Target, the bacterial plasmid maintenance system killer protein: MTIRGFAREEVRRFFEAGAVPRRAGWASAAGVVARKLDLLDYAHALADLRSPPGNRLERMKGNLRGMHSIRVNDQWRVVFRWTEAGPVEVDVVDYH

Starting minibinder: MTPEELLRVFLFVMEKHGVEVIKSKKGYAFIDKDAGVYALFSFEEEEFIEFDSKEALLEEIRQ

Computed backbone of the complex, before any changes:
């Protein structure tokens, strides 16, 4: 399912146009972020994101309840809400 | 997706982004040092298996 929406414009611009956000804390991990966003864009179902296991697919809690994440590195994750139409509210967040 | 579809997507994405990919008798090895990920898509198991290091992954595919 293709990504249907982003929570943050800088992430959308990065995914769609390759513009690395200069002030983003994850800019040094931009290559990994790009790969994870592509995997998210191609997933047919949430369960597809369990592969490879290093994605560390996780259901979020608290103020991110209803969302999921996959790992970029020890500091950063791609978060998203999975819908029948595809992922929405896609963002890159500090998660440690 | 089926295991074959998952492999095809993963190969496409990893190769698009210049991630080192090694084809072996046991499967496709992916070495992503920036992410700290060392994975083998095993032909026998039809799934991804992770390793703690490049060395561990390479030892697996040389057997």
């Amino acid at each position: 399912m293709t990504i249907r929406g982003f929570a943050r414009e800088e992430v959308r611009r990065f995914f769609e146009a390759g513009a690395v956000p200069r002030r983003a804390g994850w800019a040094s991990a931009a290559g990994v972020v790009a790969r994870k966003l592509d995997l998210l864009d191609y997933a047919h179902a949430l369960a597809d994101l369990r592969s490879p296991p290093g994605n560390r697919l996780e259901r979020m809690k608290g103020n991110l309840r209803g969302m999921h994440s996959i790992r970029v590195n020890d500091q950063w994750r791609v978060v998203f809400r999975w819908t029948e139409a595809g992922p929405v509210e896609v963002d890159v967040v500090d998660y440690h | 997706m089926t295991p074959e579809e998952l492999l095809r997507v993963f190969l496409f994405v990893m190769e698009k982004h210049g991630v080192e990919v090694i084809k072996s008798k046991k499967g496709y090895a992916f070495i992503d040092k920036d992410a700290g990920v060392y994975a083998l898509f095993s032909f026998e198991e039809e799934e991804f298996i992770e390793f703690d290091s490049k060395e561990a992954l390479l030892e697996e595919i040389r057997q």

All structures and binding outcomes described here were computed, and none was measured.

## Mutant 1: D34->E

Binder loop residue D34, which only grazed target V32 and R35, was changed to glutamate. Predicted binding strength seemed higher than for the starting design, and this mutant became the reference. E34 packed against target V32 and formed a salt bridge with target R35, probably because the extra methylene brought the carboxylate within reach of the arginine.

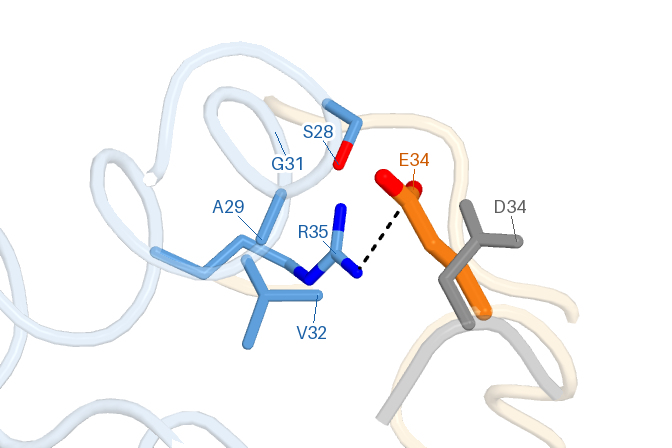
Binder D34->E near target V32 and R35, with the old side chain in gray, the new one in orange and target residues in blue. Here and below, any dashes link polar atoms that lie close in one sampled model; only those that persist from model to model count as bonds in the text.

## Mutant 2: F12->I/V19->H

Binder F12, in helix 1, lay against target Y42, and binder loop residue V19 against target R35. The double mutant was expected to bind far more weakly than the reference. H19 hydrogen-bonded to target R35, but I12 scarcely reached target Y42. The binder also lost the E34 salt bridge and the packing of L6 on target D48. Reduced aromatic packing or competition for the arginine could have been responsible.

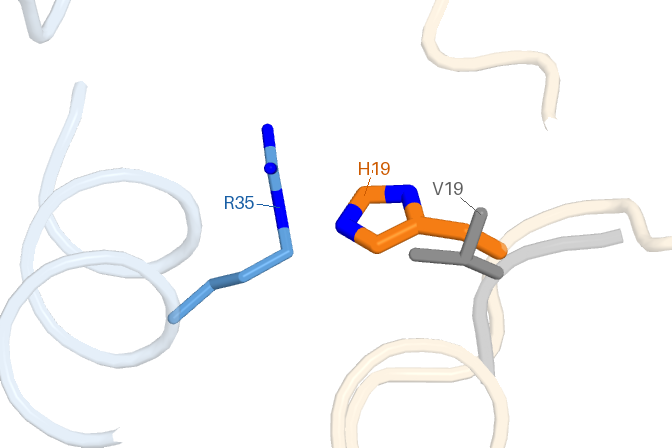
Binder V19->H beside target R35.

## Mutant 3: E34->R

Arginine replaced binder E34, which contacted target V32 and paired with target R35. Predicted affinity was severely compromised. R34 only brushed target G31 and V32, while binder F10 gained contact with target S51 and binder L6 left target D48. The likely cause was the replacement of a salt bridge with repulsion between like charges.

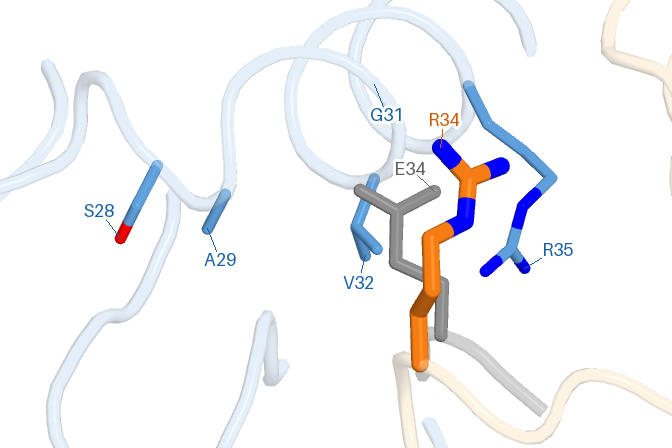
Binder E34->R with target G31, V32 and R35.

## Mutant 4: E34->W

The same salt-bridging binder glutamate was changed to tryptophan. Modelled binding strength appeared far lower than for the reference. W34 made only marginal contact with target V32 and R35, suggesting that bulk could not stand in for a well-placed negative charge.

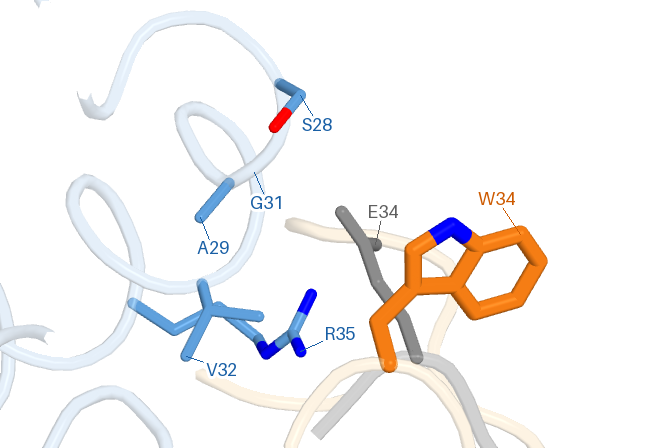
Binder E34->W with target V32 and R35.

## Mutant 5: H17->Q

Binder H17, in helix 1, rested on target A34 and R35 and hydrogen-bonded to target D38. The glutamine mutant was expected to bind much less tightly than the reference. Q17 kept the hydrogen bond and the arginine contact but no longer packed against target A34. The shape of the imidazole ring therefore seemed to matter beyond its polarity.

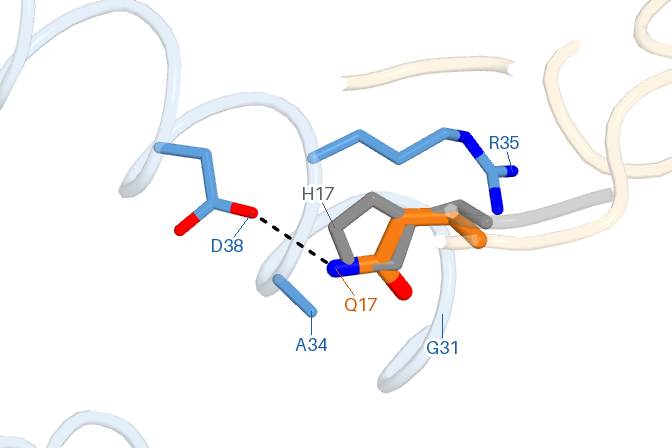
Binder H17->Q with target A34, R35 and D38.

## Mutant 6: A35->M

Binder loop residue A35, which sat against target V32, was enlarged to methionine. Computed affinity was strongly impaired. M35 still packed against the same valine, so the contacts did not explain the loss, although the loop may have had little room for a long side chain.

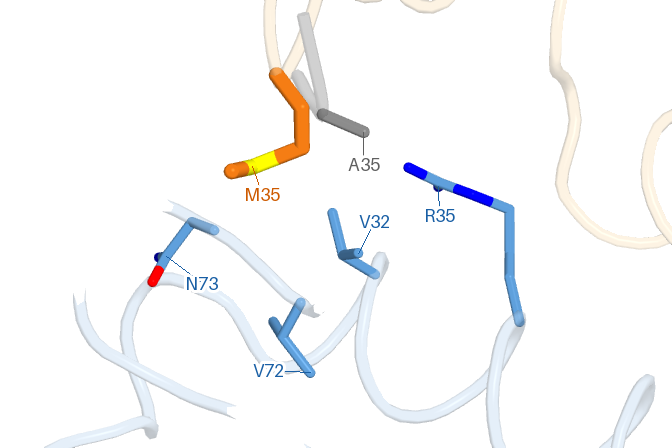
Binder A35->M with target V32, R35, V72 and N73.

## Mutant 7: D32->S/E34->Q

Binder D32, in strand 2, and E34 each formed a salt bridge with target R35, and both were made neutral. Predicted binding strength fell far below that of the reference. S32 had no persistent target contact, Q34 merely grazed target V32, and binder V13 lost its packing on target R35. The result was consistent with a need for acids around this arginine, but did not separate the two substitutions.

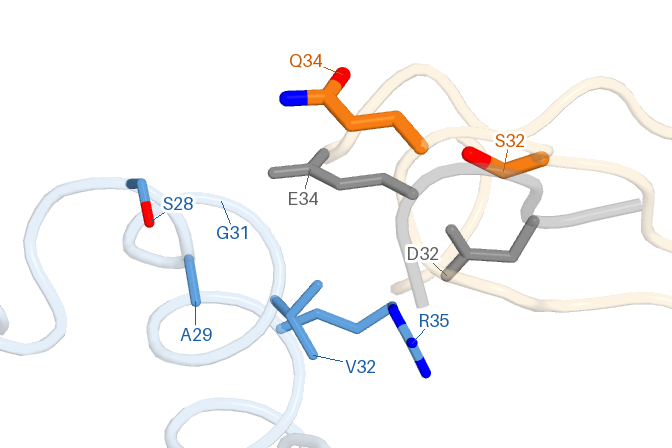
Binder D32->S/E34->Q with target V32 and R35.

## Mutant 8: E34->D/E45->L

Binder E34, the partner of target V32 and R35, was returned to aspartate, and loop residue E45, which had no stable target contact, became leucine. Weaker binding than for the reference was expected. D34 barely reached either partner, and L45 stayed off the target. Given mutant 1, the shorter acid was the likelier cause.

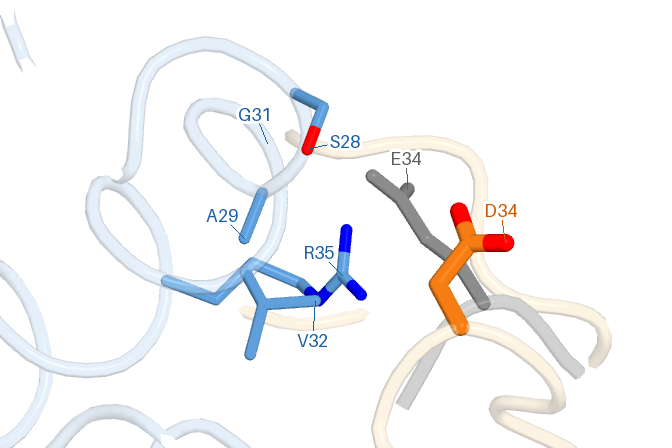
Binder E34->D with target V32 and R35.

## Mutant 9: A56->E

Binder A56, in helix 2, made no lasting contact with the target. With glutamate there, predicted affinity was essentially unaltered, and the reference was retained. E56 also lay clear of the interface, which probably explained the tolerance.

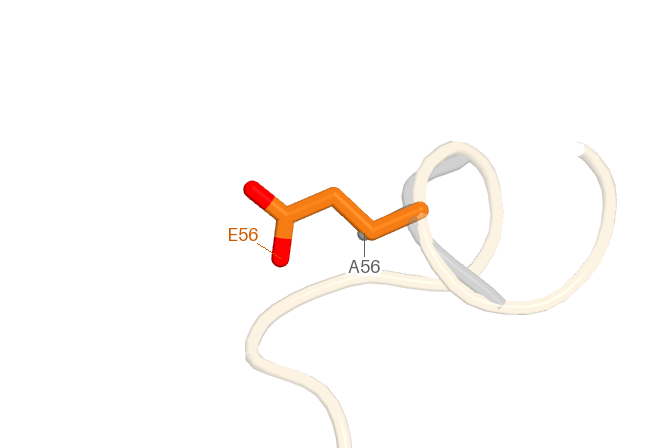
Binder A56->E, with no target residue near enough to be drawn.

## Mutant 10: V13->E/F48->M

Binder V13, in helix 1, nestled among target R35, D38, L39 and Y42, while binder F48, in strand 4, covered target S51 and P52. Modelled binding strength seemed far lower than for the reference. No reliable bound arrangement was obtained, so new contacts could not be assigned. Burying a carboxylate beside target D38 and L39 would plausibly be costly, though removal of the aromatic ring may also have contributed.

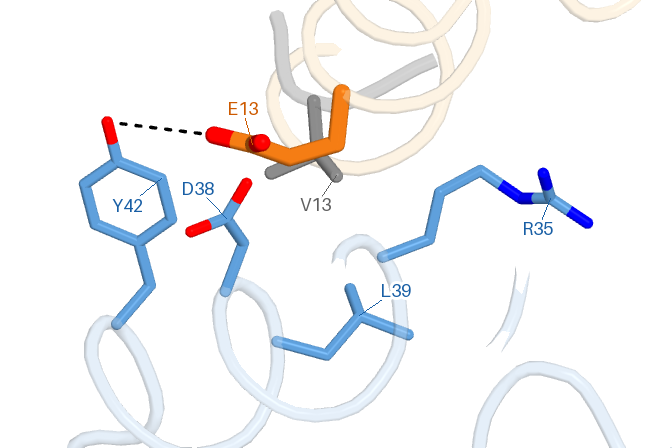
Binder V13->E with target R35, D38, L39 and Y42.

## Mutant 11: E50->Y

Binder E50, in strand 4, contacted target P53 and hydrogen-bonded to the backbone of target G54. The tyrosine mutant was expected to bind more weakly than the reference. Y50 lay against target P52 and P53 without that hydrogen bond, and binder V37 reached target P52. However, binder M1, L6 and F10 lost their packing on target H44, D48 and L39, respectively. Accommodating the ring may have shifted the binder at the expense of helix 1.

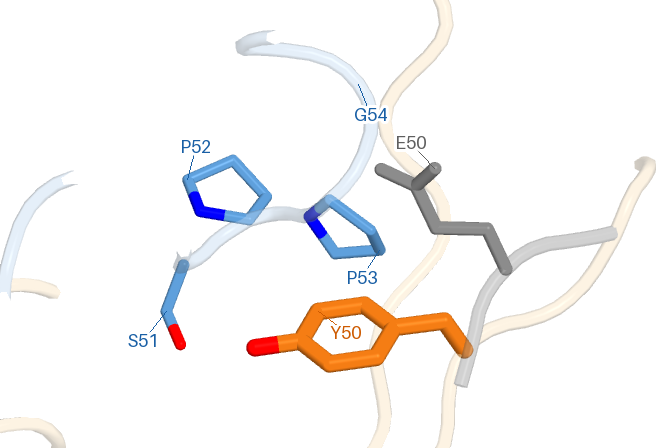
Binder E50->Y with target P52, P53 and G54.

## Mutant 12: F48->I/E50->Y

The same tyrosine substitution was combined with isoleucine in place of binder F48, which had rested on target S51 and P52. Predicted affinity was severely compromised relative to the reference. Binder Y50 and V37 behaved as in mutant 11, but I48 made no steady contact, and binder L6, V13 and M14 parted from target D48, L39 and R35, respectively. The larger drop than with E50->Y alone suggested that the F48 ring helped to seat the binder.

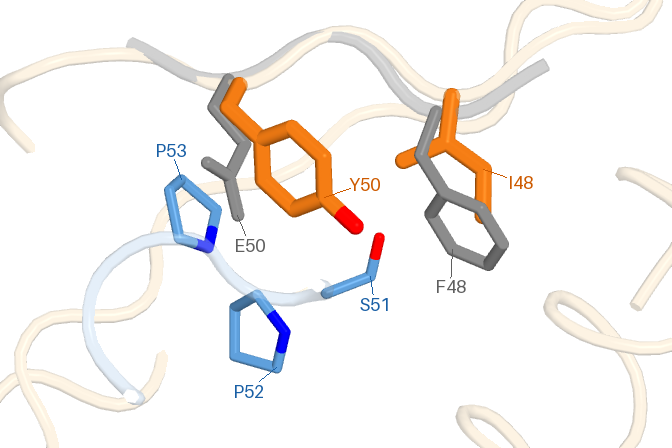
Binder F48->I/E50->Y with target S51, P52 and P53, the old binder superposed on the new pose.

## Mutant 13: M1->L/V19->E

Binder M1 packed against target H44 and D48, with a backbone hydrogen bond to the latter, and binder V19 touched target R35. Computed binding strength for the double mutant appeared far lower than for the reference. L1 preserved the methionine's contacts and E19 added a salt bridge to target R35, while binder M14 lost contact with that arginine. These changes did not readily explain so large a loss, but another acid near binder D32 and E34 may have concentrated too much negative charge.

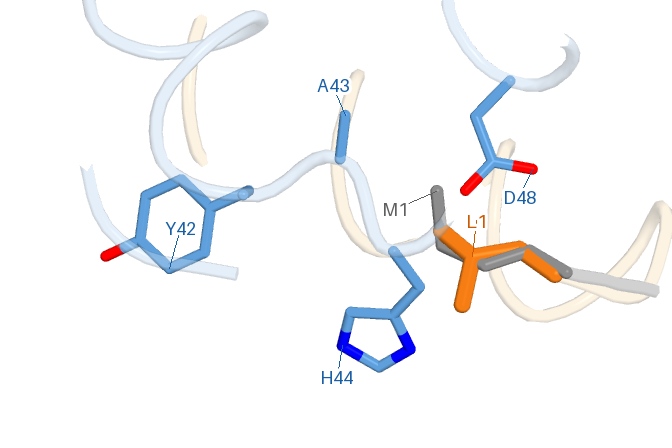
Binder M1->L with target H44 and D48.

## Mutant 14: V19->W

Binder V19, adjoining target R35, was replaced by tryptophan alone. The mutant was expected to bind far more weakly than the reference. Its placement on the target was too uncertain for contacts to be read. Histidine, glutamate and tryptophan all exceed valine in size, so crowding was a plausible common factor, although only tryptophan was tested singly.

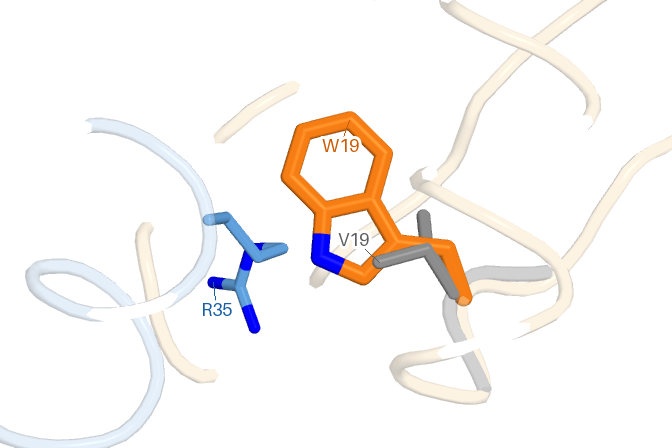
Binder V19->W beside target R35.

## Mutant 15: F10->I/F43->W

Binder F10, in helix 1, contacted target L39 and P52, whereas binder loop residue F43 had no persistent target contact. Predicted affinity was improved, and the double mutant became the reference. I10 packed against target S51 and P52, and W43 remained off the interface. Binder V37 and F48 gained packing on target G54 and P53, respectively, and binder A35 made a backbone hydrogen bond to target R71. The binder's M14 contact and E50 hydrogen bond were lost. The smaller residue may have let the binder settle toward the target's proline loop, but an indirect effect of W43 could not be excluded.

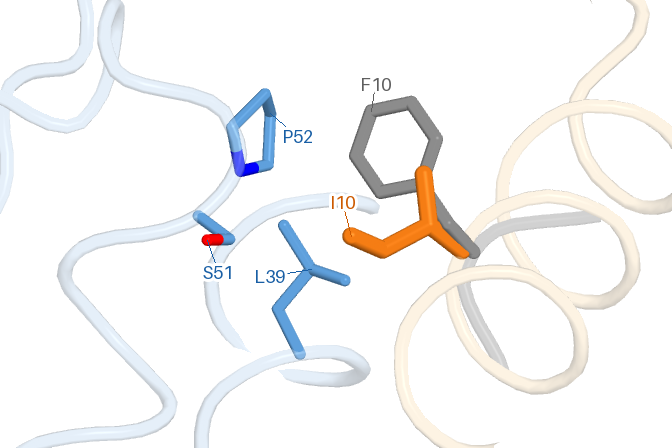
Binder F10->I with target L39, S51 and P52.

## Mutant 16: I10->Y/A39->S

Binder I10, lying on target S51 and P52, became tyrosine, and binder A39, a strand 3 residue without stable target contact, became serine. Modelled binding strength seemed higher than for the reference, which this mutant replaced. Y10 spanned target L39 and P52, and S39 lightly touched that proline. Binder M14 regained target R35, while the packing newly acquired by binder V37 and F48 disappeared. A ring bridging the target's helix and loop may have helped, but neither substitution was tested alone.

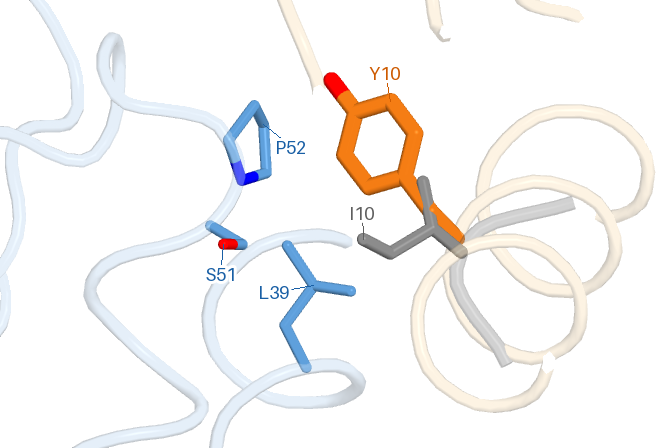
Binder I10->Y with target L39, S51 and P52.

## Mutant 17: M1->T/M14->W

Binder M1 lay against target H44 and D48, and binder M14, in helix 1, against target R35. The double mutant was expected to bind much less tightly than the reference. T1 contacted and hydrogen-bonded to target D48 but missed target H44, and W14 had no lasting target contact. Binder V9 and V13 both lost target Y42, suggesting that one or both substitutions had displaced helix 1.

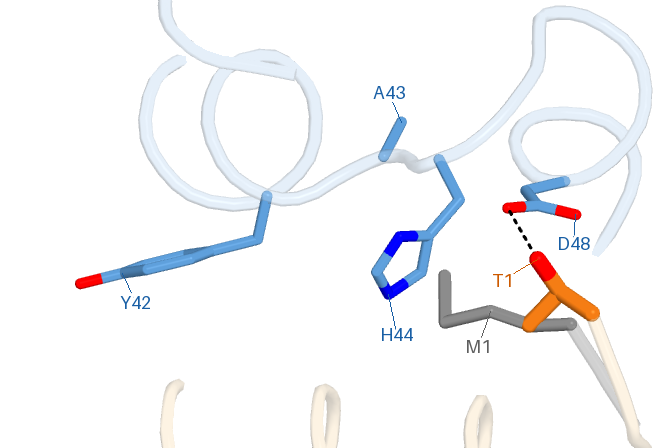
Binder M1->T with target Y42, H44 and D48.

## Mutant 18: Y10->L/M14->Q

Binder Y10, which bridged target L39 and P52, was substituted together with M14, the neighbour of target R35. Predicted affinity was greatly reduced. L10 retained both partners, whereas Q14 hardly reached the arginine. Weaker nonpolar packing at position 14 was a possible cause, but mutant 15 had tolerated losing that contact, so removal of the tyrosine ring may also have mattered.

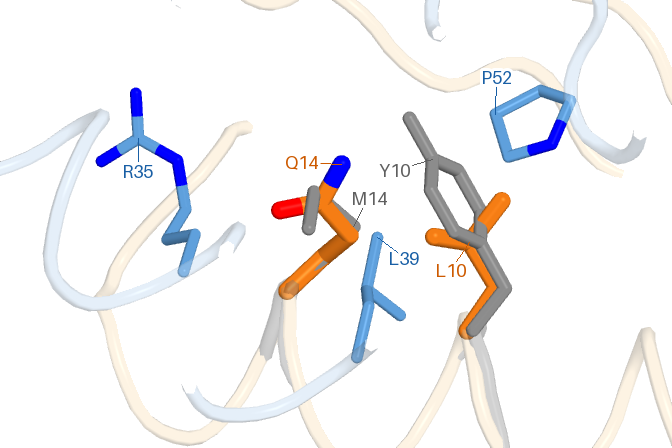
Binder Y10->L/M14->Q with target R35, L39 and P52.

## Final design and interface preferences

Mutant 16 was the best design overall and was predicted to bind far better than the start, from which it differed by F10->Y/D34->E/A39->S/F43->W.

Final sequence: MTPEELLRVYLFVMEKHGVEVIKSKKGYAFIDKEAGVYSLFSWEEEEFIEFDSKEALLEEIRQ

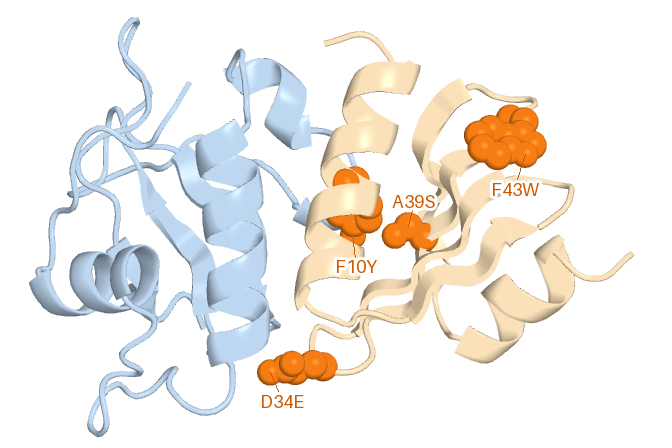
The final complex, with the target in pale blue, the binder in pale orange and the side chains that differ from the start as orange spheres.

The final interface was modelled with confidence. The predictions favored surrounding target R35 with acids at binder positions 32 and 34 and with packing from binder V13, M14, H17 and V19. The evidence was clearest at position 34, where glutamate outperformed aspartate, arginine and tryptophan, implying that both charge and reach counted. Single substitutions also supported histidine at 17, valine at 19 and alanine at 35.

Along binder helix 1, the favored designs placed nonpolar V9, F12 and V13 against target Y42, and K16 and H17 in polar contact with target D38. Binder M1 and L6 covered target D48. Aromatic Y10 and F48 of the binder flanked target P52, although isoleucine at position 10 had also appeared in an improved design.

The predictions disfavored bulky residues at binder positions 19, 34 and 35, and tyrosine at 50. Double mutants argued more tentatively against acids at 13 or 19, removal of the rings at 12 or 48, and replacement of M14. A new local contact was no guarantee of better predicted binding, particularly when helix 1 lost packing elsewhere.